Q: The target is an HMA domain-containing protein from Pseudomonadota, possibly just one domain of it: MQTLTLSIDGMTCMGCVSNITRVLTALPGVSQADVSKETASATLTFDETQQNAASFKQAIEDAGFDVRD

The starting design is a 93-residue minibinder: SLFMAIVRAYAREKGVSAEEFARYLRRNFSEEDIDIIINMILADPNVTLPELVEALERKRGMPLSKARRKELFKAIRYLWAGIEIYMEELAAQ

This is the structural model for those sequences.
């Protein structure tokens, strides 16, 4: 298990937080996704043999949000 | 109108111009688009941004470009924030 924190732009609403949380927790290998509007970030706990940062970025962007980098 | 009530609630909470915020939303959405988005969000708190854009695409009868979808994702997120602020104000009344 690894931990990763991603910065996410455009979490303007709690509906946004809920959407990102559902998308991330639905990915195989993700055990926990802590999404915070206040810190504009998501912290993931995941199985690194199944997931990686690029796939998280893609899932967030497909959901209609921007990963800041 | 409901749209303007939402716009004013957002503008009050964020300390921004209601006129400018309304203009931004109207640049991206027709009146009918706004009604579709508001109704879908109020009816289903689990609705997603792609589902909202897809509803607008179905109304137009053809898909939007990738760039335009991204612009609309952003605009919908701001409208959504206004809806939540407005609903919170109503609940506090």
């Amino acid at each position: 298990m690894q931990t990763l924190t991603l910065s996410i732009d455009g979490m303007t609403c709690m509906g946004c937080v809920s959407n990102i949380t559902r998308v991330l927790t639905a990915l195989p290998g993700v055990s926990q996704a802590d999404v915070s509007k206040e810190t504009a970030s998501a912290t993931l706990t995941f199985d690194e043999t199944q997931q990686n940062a690029a796939s998280f970025k893609q899932a967030i962007e497909d959901a209609g949000f921007d990963v800041r980098d | 109108s409901l749209f303007m009530a939402i716009v004013r609630a957002y503008a009050r909470e964020k300390g921004v111009s209601a006129e400018e915020f309304a203009r931004y939303l109207r640049r991206n959405f027709s009146e009918e688009d706004i009604d579709i988005i508001i109704n879908m969000i109020l009816a289903d708190p689990n609705v997603t941004l792609p589902e909202l854009v897809e509803a607008l695409e179905r109304k137009r009868g053809m898909p939007l470009s990738k760039a335009r979808r991204k612009e609309l994702f952003k605009a919908i997120r701001y409208l959504w924030a206004g809806i939540e602020i407005y609903m919170e104000e109503l609940a506090a009344q």

Which site does it cover?

A: It covers the target's Gly10 to Arg22 stretch and Ala63 to Asp66 patch, using helices 4 and 5 and the loop before them. All structures and binding effects here are computed, and none has been tested experimentally. Each round edits the best design so far, called the reference.

Q: Do L49F, R77Y, W80M and E84D weaken or strengthen binding?

A: They weaken predicted binding greatly. Originally, Leu49 rests on target Gly64 and Phe65, Arg77 hydrogen-bonds to the target backbone at Gly10 and Gly64, and Trp80 and Glu84 cover target Cys13. The variant has no reliable placement, so no single edit can be blamed.

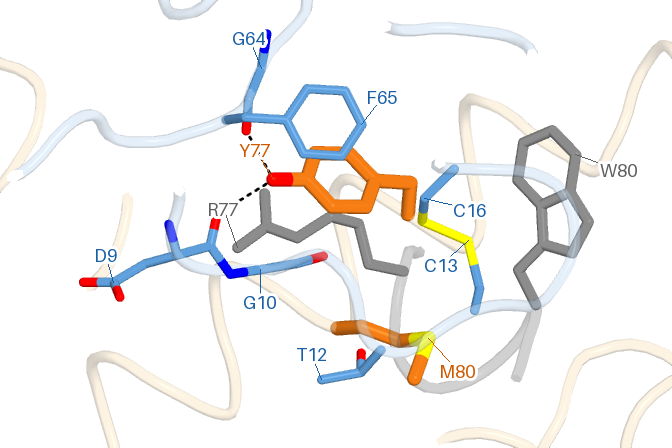
R77Y and W80M near target Gly10, Cys13 and Phe65, with old side chains gray, new ones orange and target residues blue. These views use one predicted model apiece and draw its polar contacts as dashes; the text counts only contacts that most of the models share.

Q: What's the binding outcome of T48F with E84D?

A: A predicted improvement, making this the reference. Loop residue Thr48 only grazed target Asn19, whereas Phe48 lies against target Asn19, Arg22 and Val23, plausibly burying more of that helix. The shorter Asp84 keeps a hydrogen bond to the target's Met14 backbone but loses the one to Gly15. Binder Asn46 trades a bond to target Arg22 for one to Ser18, and binder Leu49 gains a backbone bond to target Asn19. Neither edit is tested alone.

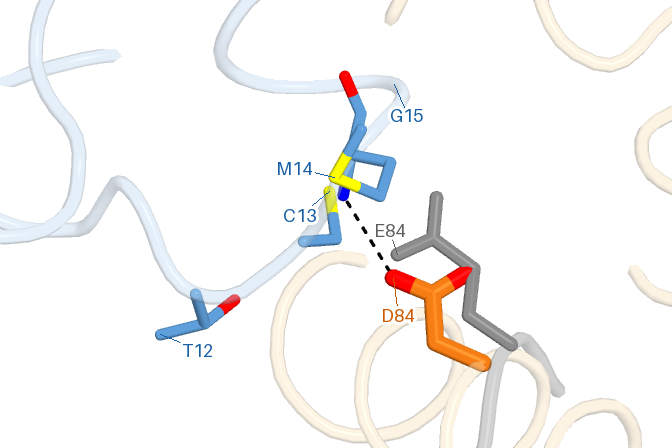
E84D beside target Cys13, Met14 and Gly15.

Q: Would R8E help or hurt the interaction?

A: Neither, really, in the model. This helix 1 position makes no lasting target contact with either charge. The reference stays.

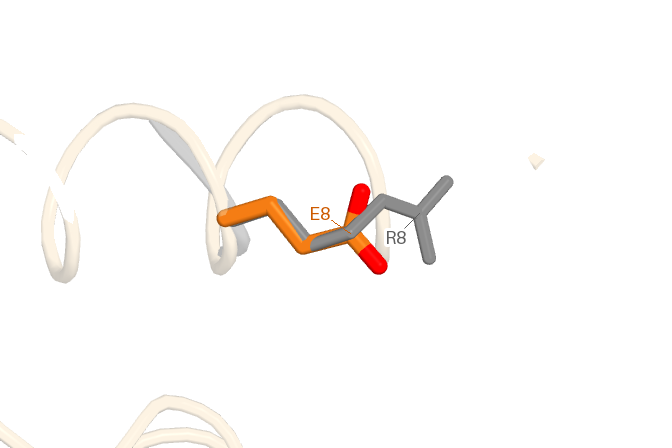
R8E, with no target residue close enough to draw.

Q: What happens to binding with F48T and L49N?

A: It is predicted to fall sharply, with no dependable pose. The Phe48 ring is gone, and polar asparagine replaces the leucine against target Gly64 and Phe65. Losing hydrophobic surface at adjacent positions is a likely cause.

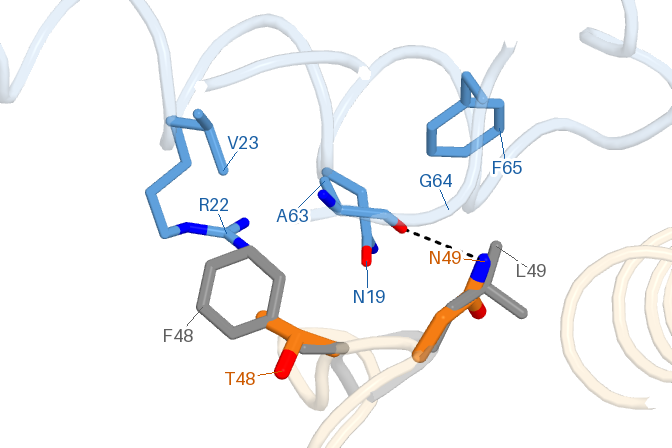
F48T and L49N near target Asn19, Val23 and Phe65.

Q: With P50N, is binding tightened or loosened?

A: Tightened, by the look of the prediction, and this becomes the reference. In helix 4, Pro50 leaned on target Ala63; Asn50 instead hydrogen-bonds to the backbone of target Asp62. Its amide offers a donor that proline lacks, which may explain the gain.

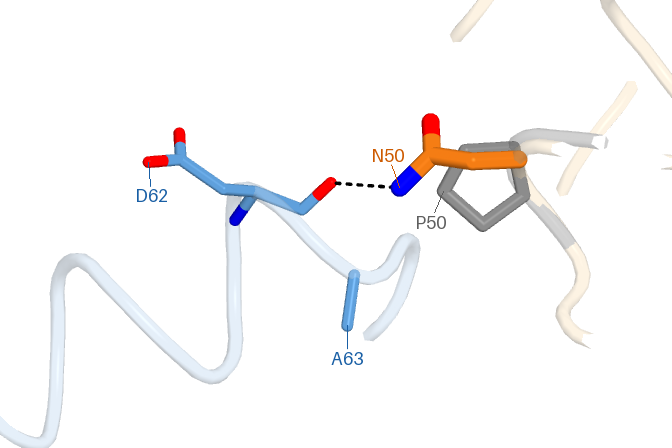
P50N beside target Asp62 and Ala63.

Q: Do F48E and D84M weaken or strengthen binding?

A: They weaken it severely in the model, leaving the placement uncertain. Glutamate probably replaces the ring poorly against target Val23, despite target Arg22 nearby, and methionine's side chain is ill suited to Asp84's bond with the target backbone.

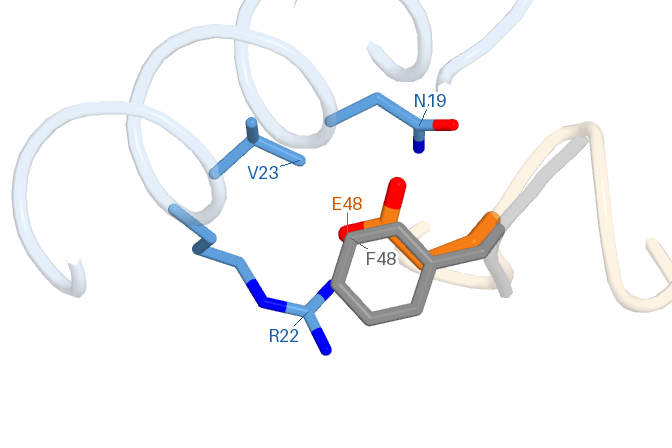
F48E laid onto the earlier pose, near target Asn19, Arg22 and Val23.

Q: What's the outcome of Y78Q with A81S?

A: No meaningful predicted shift, so neither is kept. In helix 5, Tyr78 only brushed target Thr12, and Gln78 makes no stable contact. Ser81 keeps alanine's contact with that threonine and adds a hydrogen bond to its backbone, perhaps only repaying the cost of shedding water.

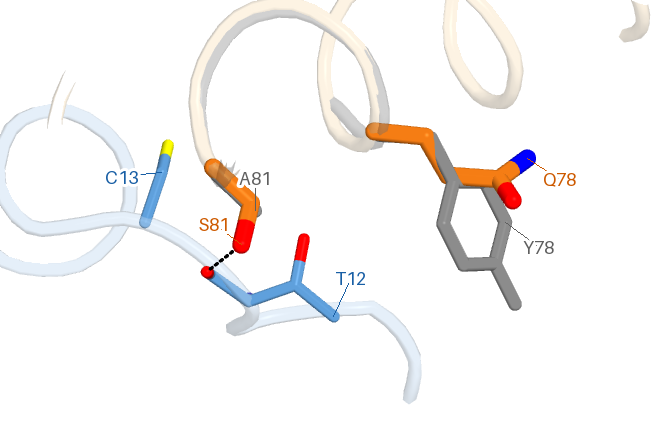
Y78Q and A81S near target Thr12 and Cys13.

Q: Would F48Y and R77K help or hurt?

A: Hurt, according to the prediction. Tyr48 gains a hydrogen bond to target Arg22 but leaves target Val23. Lys77 still reaches target Thr12, Cys16, Gly64 and Phe65, but loses Gly10. Arginine's broad guanidinium may bridge the two target loops better than a single amine, though either edit could be responsible.

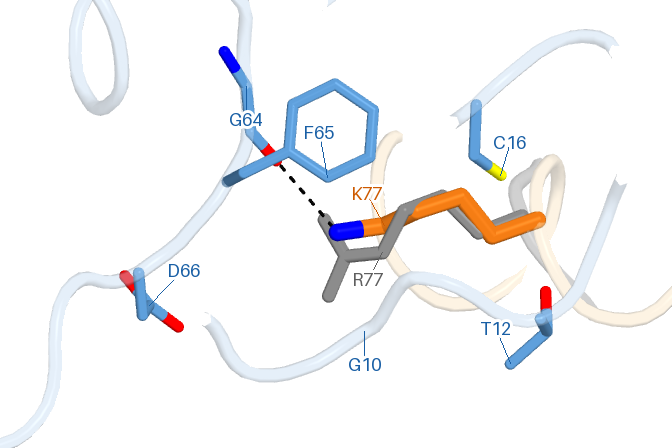
R77K among target Gly10, Cys16, Gly64 and Phe65.

Q: What happens with P45S, F48I, R77H and A81S?

A: Modelled binding drops steeply, and no clear pose emerges. Loop residue Pro45 scarcely met target Gly15, and A81S was tolerated alongside Y78Q. Suspicion therefore falls on losing the Phe48 ring and the reach of Arg77.

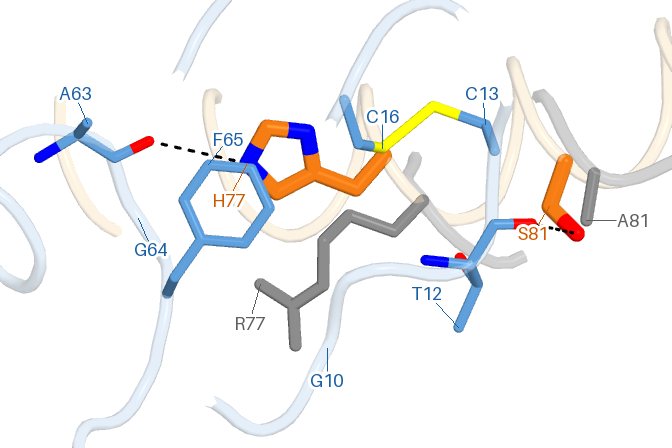
R77H and A81S near target Gly10, Thr12 and Gly64.

Q: With V47E, F48S, K70R and F73K, is binding tightened or loosened?

A: Much loosened, the model suggests. Glu47 keeps its backbone bond to target Asn19. Where Lys70 only skimmed target Asp66 in this reference, Arg70 forms a salt bridge. Arg70 and Lys73 also bond to the target backbone at Glu61 and Asp62, respectively. However, Ser48 hardly reaches the target helix, Leu49 leaves target Gly64, and Asn50 loses its bond. New polar contacts apparently cannot make up for these losses.

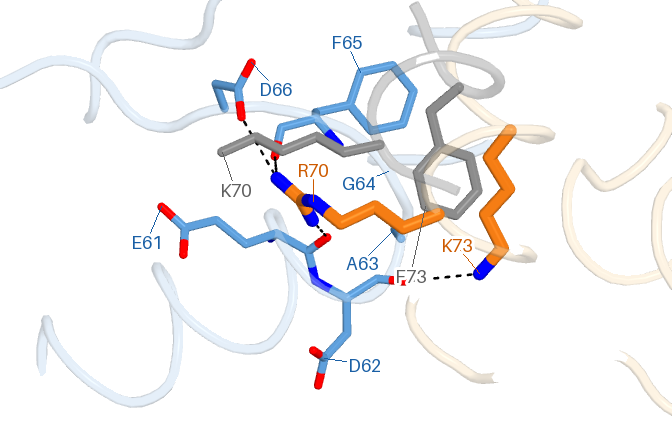
K70R and F73K near target Glu61, Asp62, Gly64 and Asp66.

Q: Does V16E weaken or strengthen binding?

A: Neither; predicted binding is steady, and the edit is set aside. Neither valine nor glutamate engages the target from this loop.

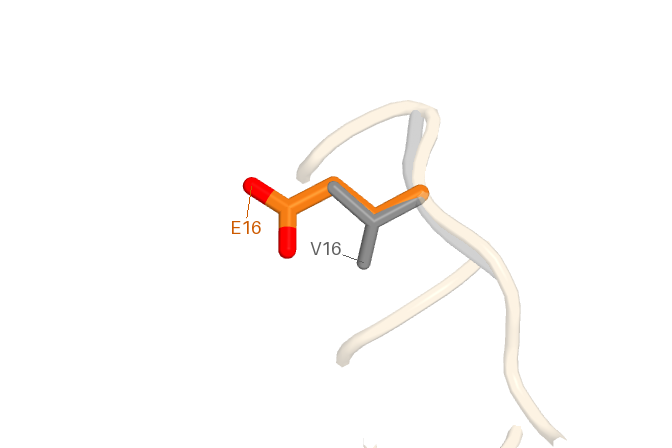
V16E, with no target residue in range.

Q: What's the outcome of V16E, D33E, I34L and L64Y together?

A: A computed improvement, and all four enter the reference. Binder positions 16 and 64 lie in loops, and 33 and 34 in helix 3. None has a consistent target contact before or after, so the contacts don't explain the gain.

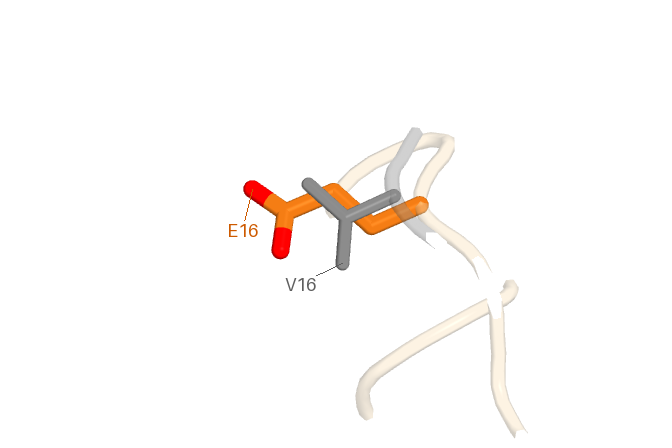
V16E, one of this round's edits, with no target residue nearby.

Q: Would F48I, L49Q, F73M and A81E help or hurt?

A: Hurt badly, in a prediction that settles on no pose. Three hydrophobic contacts change at once, and a charge replaces the small Ala81 against target Thr12. Any of these could contribute.

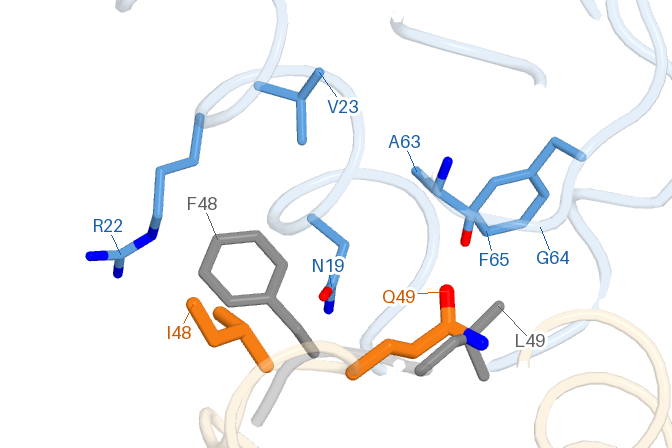
F48I and L49Q near target Asn19, Val23 and Phe65.

Q: What happens in the K70Y variant?

A: Binding is expected to stay put, and the reference keeps lysine. Here Lys70, in helix 5, forms a salt bridge with target Asp66. Tyrosine hydrogen-bonds to that aspartate and rests against it, seemingly an even trade.

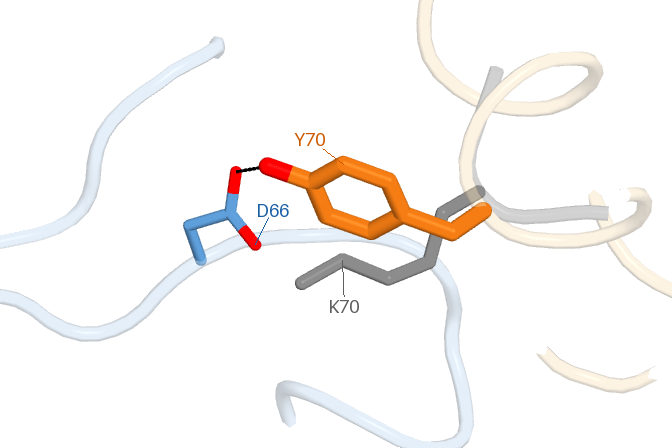
K70Y beside target Asp66.

Q: With L49R and R77K, is binding tightened or loosened?

A: Greatly loosened in the model, with no trustworthy placement. Arg49 brings a charge where leucine met target Gly64 and Phe65, probably a poor match. Lys77 may again miss target Gly10.

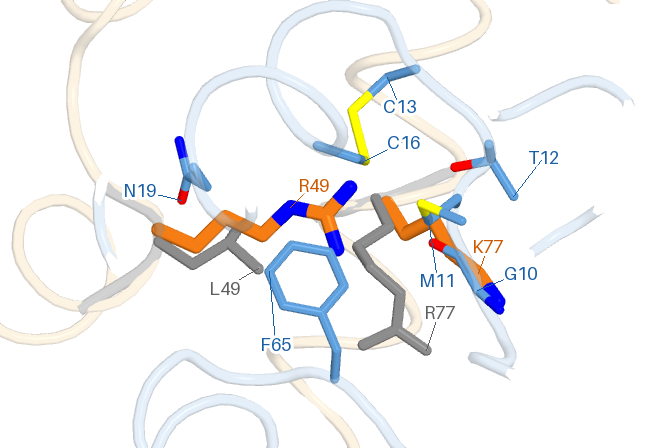
L49R and R77K laid onto the earlier pose, near target Gly10, Asn19 and Phe65.

Q: Do A5R and R27E weaken or strengthen binding?

A: Neither, by the prediction, so they are left out. These positions in helices 1 and 2 have no persistent target contact in either form.

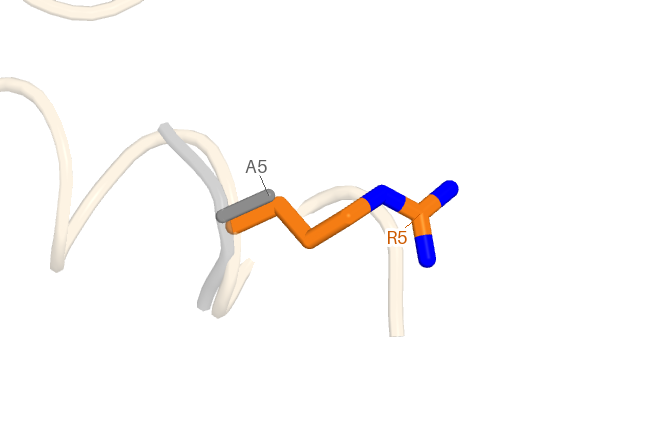
A5R, with no target residue near enough to show.

Q: What's the outcome of D35E?

A: No real change in computed binding, or to the reference. The helix 3 side chain lengthens, keeps its charge and still doesn't engage the target.

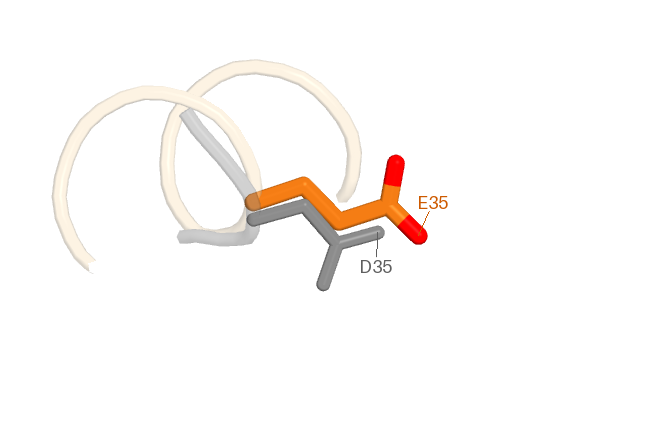
D35E, with no target residue in range.

Q: Would F73L help or hurt?

A: Hurt, and by a large predicted margin. In helix 5, Phe73 lies against target Gly64. Leucine hardly reaches that glycine, and binder Leu49 loses contact with it too. Glycine leaves its backbone exposed, so a flat ring may both cover it and support the neighbouring leucine.

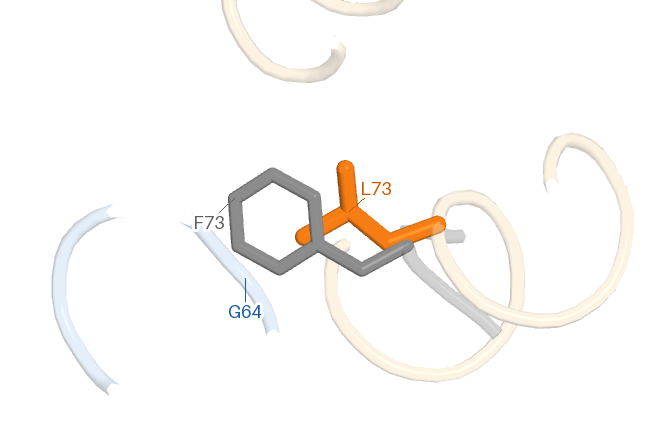
F73L beside target Gly64.

Q: What happens with N46S, L49Q, R77S and Y78L?

A: Predicted binding goes far down, without a convincing pose. Asn46 bonded to target Ser18 and Arg22, and Arg77 spanned two target loops; serines may be too short to substitute. Binder position 49 also turns polar, while Tyr78 had little contact to lose.

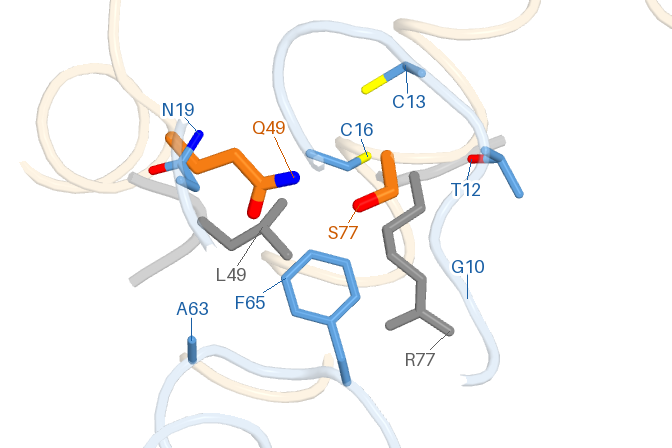
L49Q and R77S near target Gly10, Cys16, Asn19 and Phe65.

Q: Which design comes out best overall?

A: The one carrying T48F, E84D, P50N, V16E, D33E, I34L and L64Y. It has a confidently modelled interface and is predicted to bind far better than the start.

Its sequence is: SLFMAIVRAYAREKGESAEEFARYLRRNFSEEELDIIINMILADPNVFLNELVEALERKRGMPYSKARRKELFKAIRYLWAGIDIYMEELAAQ

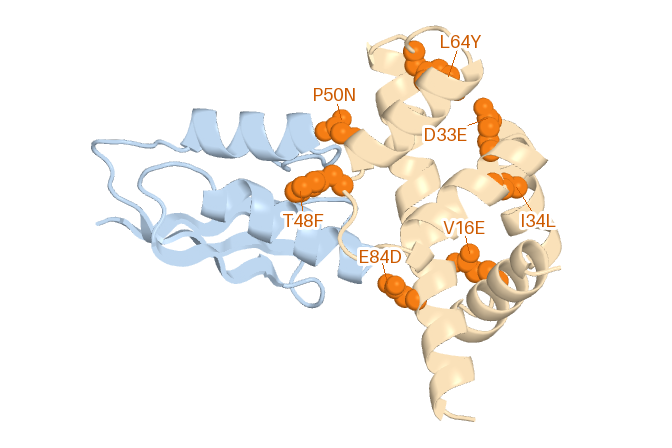
The final complex, with the target pale blue, the binder pale orange and side chains differing from the start as orange spheres.

Q: What does this target want from a binder?

A: The predictions favor phenylalanine at binder position 48 against target Asn19, Arg22 and Val23, leucine at 49 and phenylalanine at 73 over target Gly64, and arginine at 77 linking the target backbone at Gly10 and Gly64. They also favor asparagine at 50, bonding to the backbone of target Asp62. Of these, only Asn50 and Phe73 are supported by single edits; the rest are inferred from combinations.

Binder Trp80, Ala81 and Asp84 cover target Thr12 to Gly15, and binder position 70 accepts lysine or tyrosine opposite target Asp66. The predictions argue against giving up either phenylalanine, making position 49 polar or charged, replacing Arg77, or trading hydrophobic packing for extra salt bridges.